The target is an Immunity protein 35 domain-containing protein from Flavobacterium columnare.

Target sequence: MLTDQEMLKVAERYLEKRKGTKTIDVIIEGIYKKPYGNIYSYQSKDYIDTGNFNKSLVGNAPFLVEKETGRVVQFSTSTILEEEIKAYENGTIGKSLDLYWYPDEDRFDYK

Starting nanobody, numbered sequentially along the chain: DVQLQASGGGSVQAGGSLRLSCVASQNPNYIFTRGWYRQVPGSQRERVALIGITGTKYAGSVEGRFTISRDNAKNSIYLQMNNLKPEDSAVYYCRAYLRGSYWGQGTQVTVSS

Backbone model:
């Protein structure tokens, strides 16, 4: 079982992995705690620093870090977060090639 | 939708203290970045303090005098304002950064010399 601090470190590594060569800095802006893990939302550092809504990101869907394994589940931008959470909890989340990220292997997968 | 309710404003002599509170309507398990802003008529709203997931930030003019804090169980943030100056007189607003931007209603702080 990962602690809140360990899950946060996984979340930060995931954001760095997704950033790749992009120059936009992001910061975790919120945490929604669940029994099975923490769901992280993120936003541009410029928006957080300045408060200027015109600098906010779009298409920045939240992701879950699972408490038992540290596996990351990337929620879709095609539906609202509440529907993605429901789908995850019911085992019906839609598959994509980058749905899961396994931090120990640094590997994306759909299963 | 987040509703924010600020309170604790009032009048105080220079050198005095006030404590502002802001309660949010969201589930206490939802922890998010929050802040205090202030506005003098005719001026832009300026950030006074920010409390994020990992730390706090202050405007230079209030550093060492103001302290932002959080109580997750009460879904609230606070601004402890010590050694108040007439320049601190303003309407104070709380803000939540949660997949957007949410503001509380203002609370007036008036510091007399």
């Amino acid at each position: 079982m990962l602690t809140d601090q360990e899950m946060l470190k996984v979340a930060e590594r995931y954001l760095e992995k997704r950033k790749g060569t992009k120059t936009i800095d992001v910061i975790i802006e919120g945490i929604y705690k669940k029994p099975y893990g923490n769901i992280y939302s993120y936003q541009s550092k410029d928006y957080i620093d300045t408060g200027n809504f015109n600098k906010s990101l779009v298409g920045n869907a939240p992701f879950l870090v699972e408490k038992e394994t540290g596996r990351v589940v990337q929620f879709s931008t095609s539906t609202i977060l509440e529907e993605e959470i429901k789908a995850y909890e019911n085992g019906t989340i839609g598959k994509s090639l980058d749905l899961y990220w396994y931090p120990d292997e640094d590997r994306f997968d759909y299963k | 939708d987040v509703q924010l309710q600020a309170s604790g404003g009032g009048s105080v002599q220079a050198g005095g203290s006030l404590r502002l509170s802001c309660v949010a309507s969201q589930n206490p398990n939802y922890i998010f970045t929050r802040g205090w802003y202030r506005q003098v008529p005719g001026s832009q709203r300026e950030r006074v303090a920010l409390i994020g997931i990992t730390g706090t930030k202050y405007a230079g003019s209030v550093e060492g005098r103001f302290t932002i804090s959080r109580d997750n169980a009460k879904n609230s943030i606070y601004l402890q304002m010590n050694n108040l100056k007439p320049e601190d007189s303003a309407v104070y607003y709380c803000r939540a950064y949660l997949r957007g931007s949410y503001w509380g209603q203002g609370t007036q702080v008036t510091v007399s010399s």

All structures and effects described here come from computed models of the complex, and none has been measured.

The first mutant changes Lys57 to Asn in CDR2, where the lysine forms a salt bridge with target Asp49. Predicted binding is preserved. Asn57 finds no lasting contact, and the small shifts elsewhere run in both directions, so the salt bridge appears dispensable here. The starting design remains the incumbent.

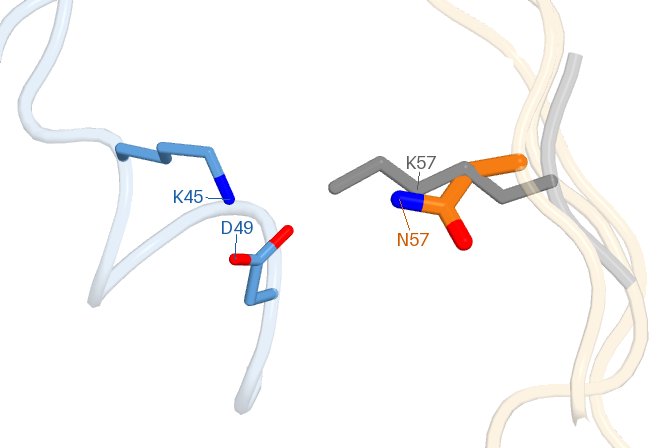
Lys57 to Asn beside target Lys45 and Asp49, with the old side chain gray, the new one orange and target residues blue. Only one of the repeated predictions is pictured each time, with dashes for its possible hydrogen bonds; some don't hold up in repeat predictions, and the text doesn't count them.

In CDR1, Ile31 to Thr replaces a residue that pairs its backbone with target Ile31 and rests against target Lys33. Modelled binding drops. Threonine keeps the backbone hydrogen bond but loses the Lys33 contact, and binder Arg99 loses its backbone bond to target Glu29. The smaller, more polar side chain probably fits this strand less well.

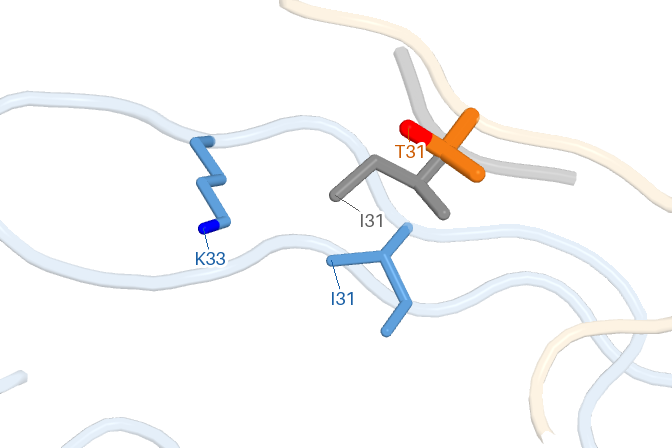
Binder Ile31 to Thr, with target Ile31 and Lys33.

Phe32 to Tyr adds a hydroxyl to a CDR1 ring that only grazes target Glu29 and Gly30. The models indicate a probably worse binder. Tyrosine grazes the same two residues, so the contacts do not explain the loss.

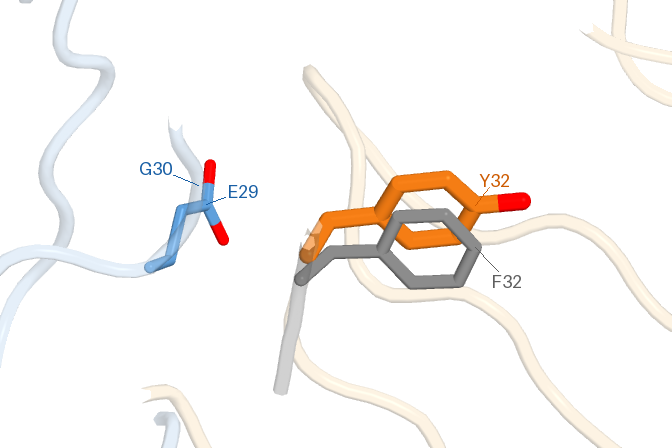
Phe32 to Tyr, with target Glu29 and Gly30.

Leu98 to Tyr alters a CDR3 residue that lightly brushes target Glu29. Compared with the incumbent, it is predicted to preserve affinity. The ring also reaches target Glu82, but only marginally, and seems to find no useful surface to cover. The mutation is not retained.

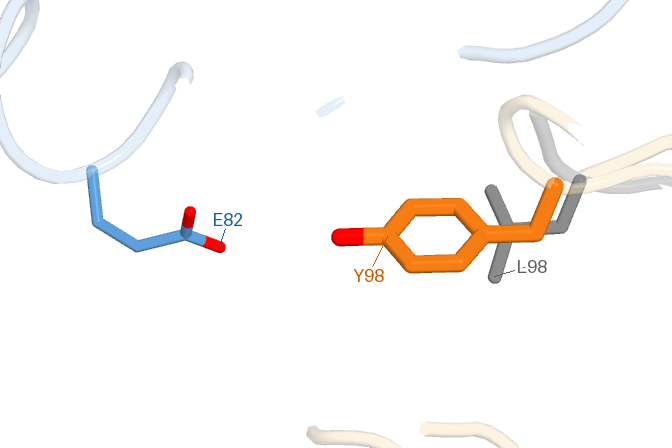
Leu98 to Tyr, with target Glu82.

Tyr30 to Trp enlarges a CDR1 ring that lies against target Tyr32. All told, this mutant is expected to bind more strongly. The indole spreads over target Gly30, Ile31, Tyr32 and Ser41 in the strands and reaches helical Leu81. The wider coverage likely outweighs a hydrogen bond lost between binder Arg95 and target Tyr47, and the mutant becomes the incumbent.

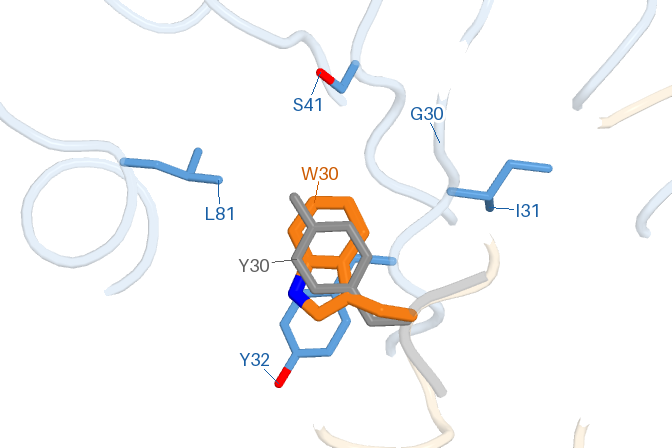
Tyr30 to Trp, with target Gly30, Ile31, Tyr32, Ser41 and Leu81.

Tyr97 to Ala removes a CDR3 ring that sits against Tyr47 and Ile48 on a target helix. Predicted binding is severely impaired. Alanine only skims target Glu29 and Ile48. Binder Leu50 now meets Ile48 and binder Ser101 hydrogen-bonds to Tyr47, but these contacts apparently cannot replace the ring's cover of the helix.

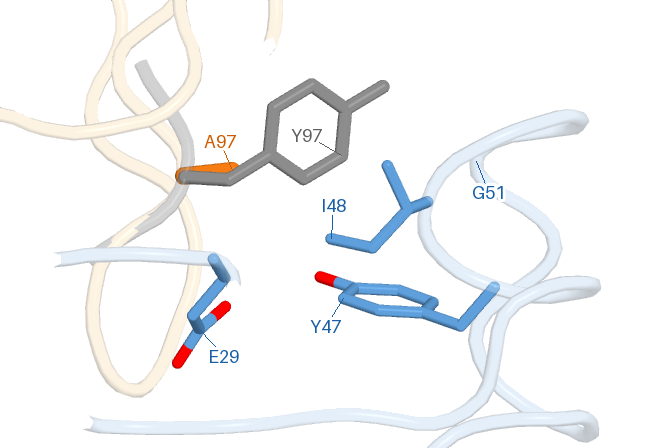
Tyr97 to Ala, with target Glu29, Tyr47, Ile48 and Gly51.

The next mutant combines Asn29 to Ile, Phe32 to Trp and Tyr97 to Asp. In the incumbent, Asn29 touches target Tyr32 and pairs with the Lys33 backbone, Phe32 grazes Glu29 and Gly30, and Tyr97 covers Tyr47 and Ile48. Computed binding drops steeply, and the complex cannot be placed reliably. A charge in place of the ring at 97 is a plausible cause, but the three effects cannot be separated.

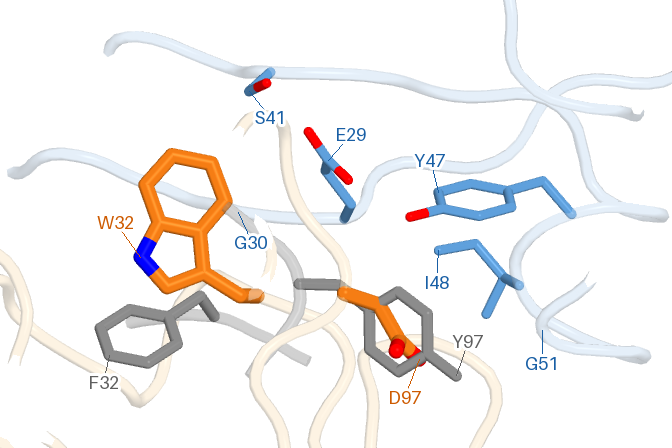
Tyr97 to Asp and Phe32 to Trp, overlaid on the incumbent's pose, with target Glu29, Gly30, Ser41, Tyr47, Ile48 and Gly51.

Another mutant combines Trp30 to Ile, Thr33 to Ile and Tyr97 to His. Trp30 spans the patch around target Tyr32, Thr33 in CDR1 hydrogen-bonds to the target Glu29 backbone, and Tyr97 lies on Tyr47 and Ile48. The prediction is a probably better binder.

Ile33 keeps the backbone pairing and adds side-chain contact with target Ile27, Glu29 and Ile48, bridging strand and helix. Ile30 retains only Tyr32, which binder Leu98 now also touches, and His97 retains Ile48. Binder Asn29 leaves Tyr32, and framework Arg47 loses its bonds to the backbone of target Ile48 and Asp49. The new nonpolar packing may explain the gain, although no single mutation can be credited. All three are carried forward.

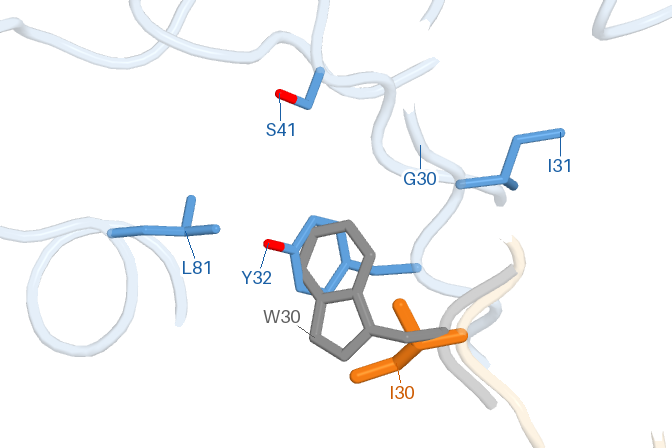
Trp30 to Ile, with target Gly30, Ile31, Tyr32, Ser41 and Leu81.

Leu50 to Pro affects a CDR2 residue in marginal contact with target Ile48. Relative to the incumbent, it is predicted to reduce affinity sharply. No dependable binding arrangement emerges. Proline lacks a backbone NH and restricts the chain, so it may distort the nanobody strand that supports this loop.

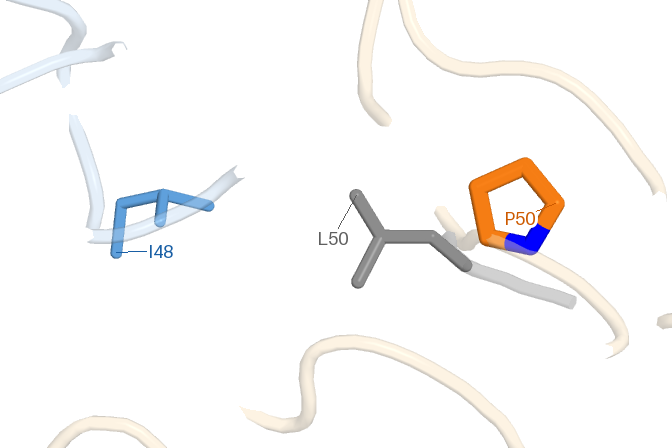
Leu50 to Pro, overlaid on the incumbent's pose, with target Ile48.

Ile30 to Leu substitutes an isomer for the residue resting on target Tyr32. Overall, the modelled mutant binds far more weakly. Leucine still touches Tyr32, and binder Asn29 and Ile53 gain contacts with target Tyr32 and Leu8, respectively. However, binder Leu98 loses Tyr32 and Arg99 loses target Leu81, suggesting that the side chain's shape here influences how CDR3 settles.

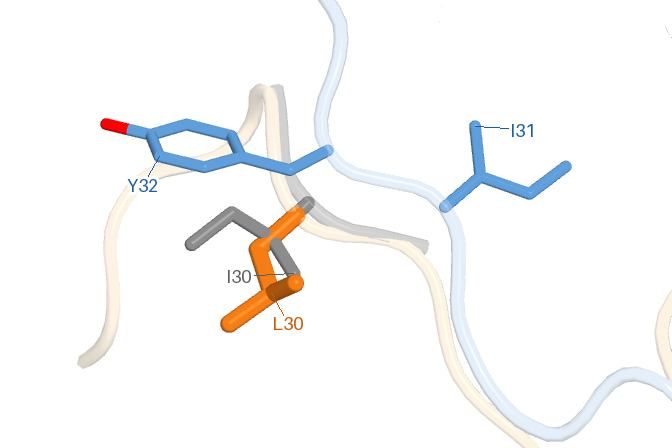
Ile30 to Leu, with target Ile31 and Tyr32.

Leu50 to Phe, Ile53 to Val and Ser101 to Met are introduced together. Leu50 and the CDR3 residue Ser101 only brush target Ile48 and Tyr47, respectively, whereas Ile53 in CDR2 lies along target Ile28 through Ile31. Predicted binding is greatly impaired, and the models give no trustworthy placement. Reduced cover of the strand or crowding near the helix could be responsible, but neither is tested alone.

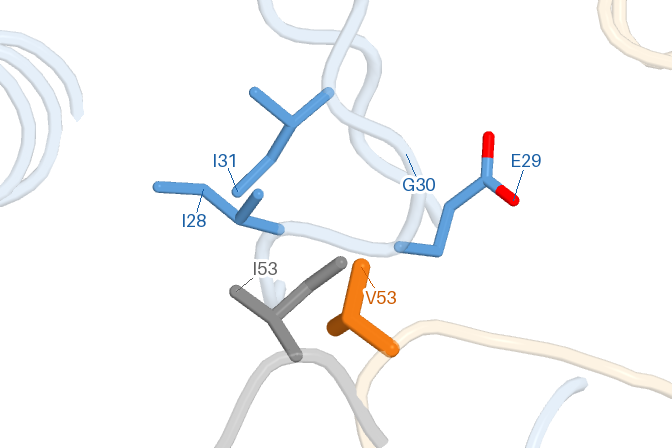
Ile53 to Val, with target Ile28, Glu29, Gly30 and Ile31.

His97 to Asn replaces the ring lying on target Ile48 with a small amide. Expected binding falls markedly. Asn97 holds no stable contact, and although some neighbors gain contacts, binder Ile33 loses target Ile27, Leu98 loses Tyr32 and Arg99 loses its bond to Glu29. Together with the alanine result, this suggests that position 97 needs a ring against the helix.

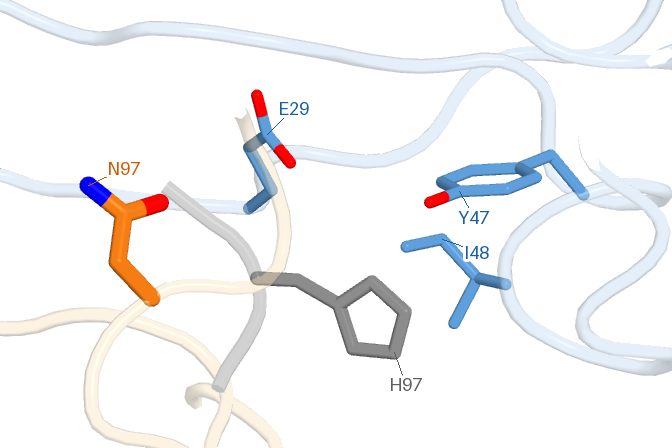
His97 to Asn, with target Glu29, Tyr47 and Ile48.

Ile31 to Phe puts an aromatic ring on a binder residue whose only contact is now its backbone pairing with target Ile31. The computed result is probably a much worse binder. The nanobody adopts no reliable position, perhaps because the ring is poorly accommodated where the two backbones meet.

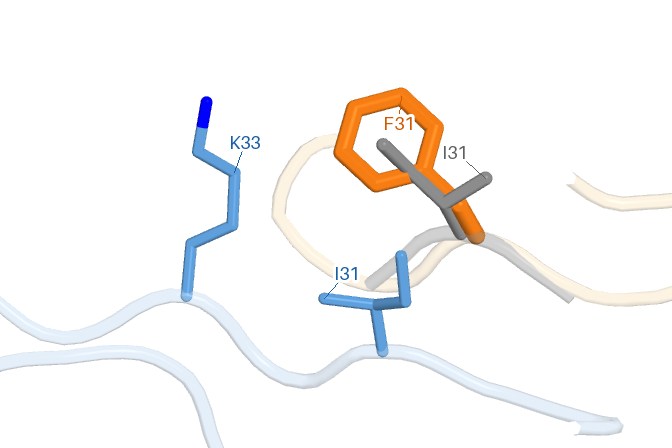
Binder Ile31 to Phe, with target Ile31 and Lys33.

Ile31 to Thr is tested again, now in the incumbent carrying Ile30, Ile33 and His97, at the same backbone-paired position. It is predicted to reduce affinity substantially. The pairing survives, while binder Ile53 loses contact with target Glu29. That modest change hardly accounts for so large a loss, but threonine's branched shape appears insufficient to replace isoleucine in either background.

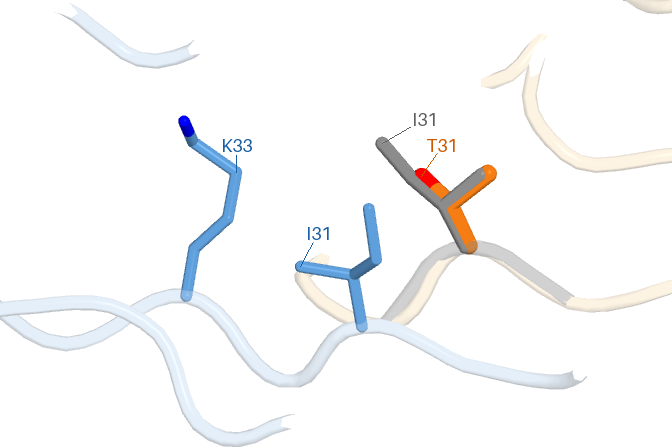
Binder Ile31 to Thr, with target Ile31 and Lys33.

Ile31 to Tyr places a hydroxyl-bearing ring at this pairing with target Ile31. On the whole, the mutant is expected to bind much more weakly. As with phenylalanine, its placement is uncertain, consistent with a poor fit for aromatic side chains here.

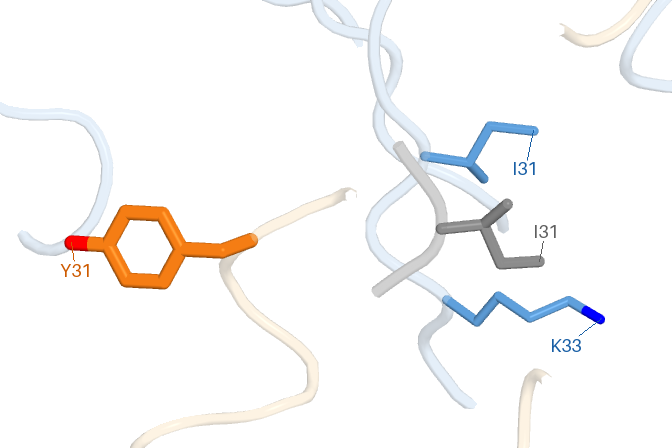
Binder Ile31 to Tyr, overlaid on the incumbent's pose, with target Ile31 and Lys33.

Arg34 to Met removes a charge from a CDR1 residue that has no persistent contact with the target. Predicted binding is improved. Methionine makes no such contact either, so any benefit is presumably indirect, perhaps through packing within the nanobody next to Ile33. This mutant becomes the incumbent.

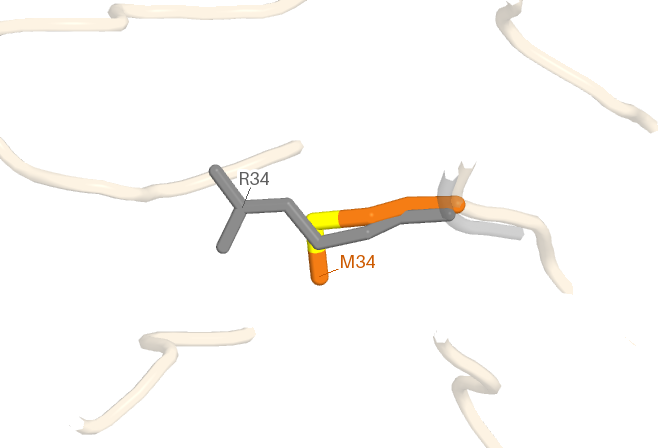
Arg34 to Met, with no target residue near enough to be drawn.

Leu98 to Met changes a residue that now lies against target Tyr32. Modelled binding drops sharply. Methionine keeps Tyr32 and adds target Gly30, so the contacts offer no explanation. Tyrosine is tolerated here in the starting design, which suggests that the cost is specific to methionine or to the altered surroundings.

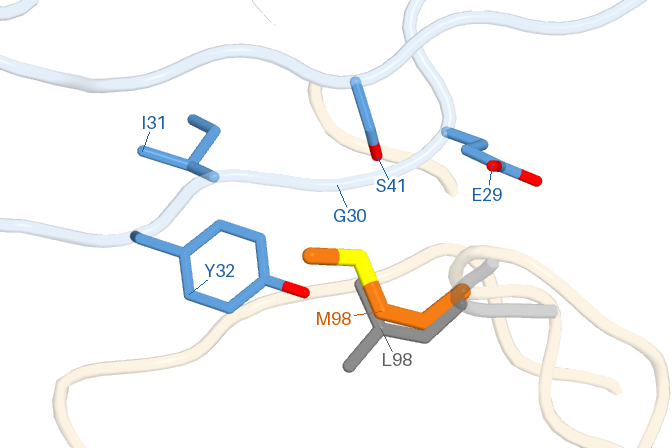
Leu98 to Met, with target Glu29, Gly30, Ile31, Tyr32 and Ser41.

Arg99 to Leu shortens a CDR3 residue that makes a backbone hydrogen bond to target Glu29 and extends over Ser41, Pro62 and Leu81. The models point to a probably far worse binder. Leucine merely brushes Glu29, while binder Ile53 loses Glu29 and Leu98 loses target Tyr32, which Asn29 regains. Arginine's reach is likely needed to span this patch of strand, loop and helix.

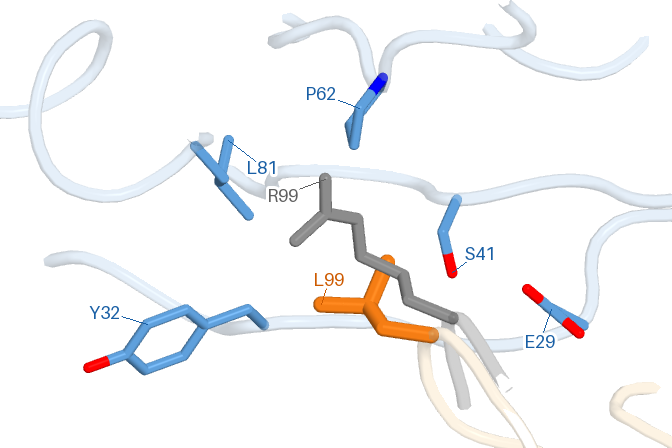
Arg99 to Leu, with target Glu29, Tyr32, Ser41, Pro62 and Leu81.

Ile31 to Phe is repeated with Met34 present, again at the residue paired with target Ile31. Against the incumbent, it is predicted to reduce affinity greatly. This time the backbone bond holds and the ring rests on target Lys33, so lost contacts do not explain the outcome. Isoleucine's particular size and shape seem to matter more than touching Lys33.

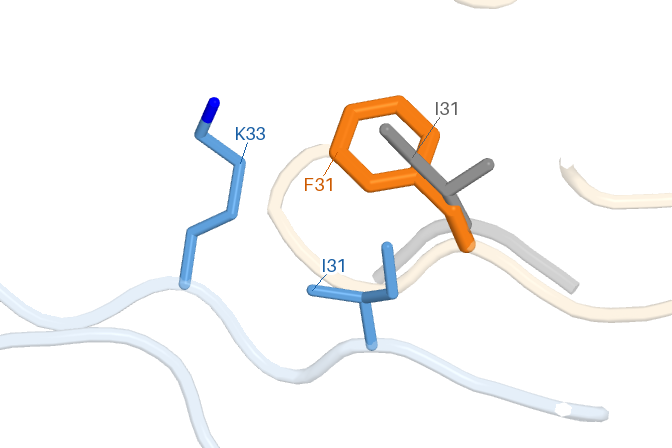
Binder Ile31 to Phe in the Met34 background, with target Ile31 and Lys33.

The best design is the Met34 incumbent, which differs from the start by Tyr30 to Ile, Thr33 to Ile, Arg34 to Met and Tyr97 to His. It is predicted to bind far better than the starting nanobody, with a confidently modelled interface.

Final sequence: DVQLQASGGGSVQAGGSLRLSCVASQNPNIIFIMGWYRQVPGSQRERVALIGITGTKYAGSVEGRFTISRDNAKNSIYLQMNNLKPEDSAVYYCRAHLRGSYWGQGTQVTVSS

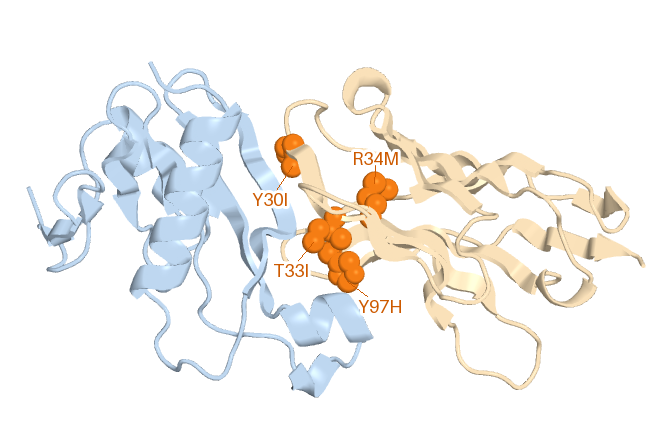
The whole final complex, with the target pale blue, the binder pale orange and side chains that differ from the start as orange spheres.

The predictions favor a binder that pairs with the target strand running from Ile27 to Lys33 while covering Ile48 on the helix. Binder Asn29, Ile31 and Ile33 form backbone bonds with target Lys33, Ile31 and Glu29, respectively, and binder Ile53 lies along the same strand. Position 31 prefers isoleucine over every alternative tried. Isoleucine at 33 links target Ile27 to Ile48, although its benefit is seen only in combination. Target Tyr32 is covered by binder Ile30 and Leu98, and tryptophan at 30 also serves well in the starting background.

In CDR3, the models favor a histidine or tyrosine ring at 97 against target Ile48, and the long arginine at 99 across target Ser41, Pro62 and Leu81. Away from direct contact, methionine is preferred to arginine at 34. Binder Arg47 and Lys57 both form salt bridges with target Asp49 in the final model, but Lys57 also sits near the like-charged target Lys45 and is replaceable in the starting design.

The predictions argue against small side chains at 97, threonine or aromatic rings at 31, tyrosine at 32, proline at 50 and leucine at 99. Even conservative exchanges beside target Tyr32, namely Ile30 to Leu and Leu98 to Met, carry large predicted costs, so hydrophobic character alone appears insufficient there.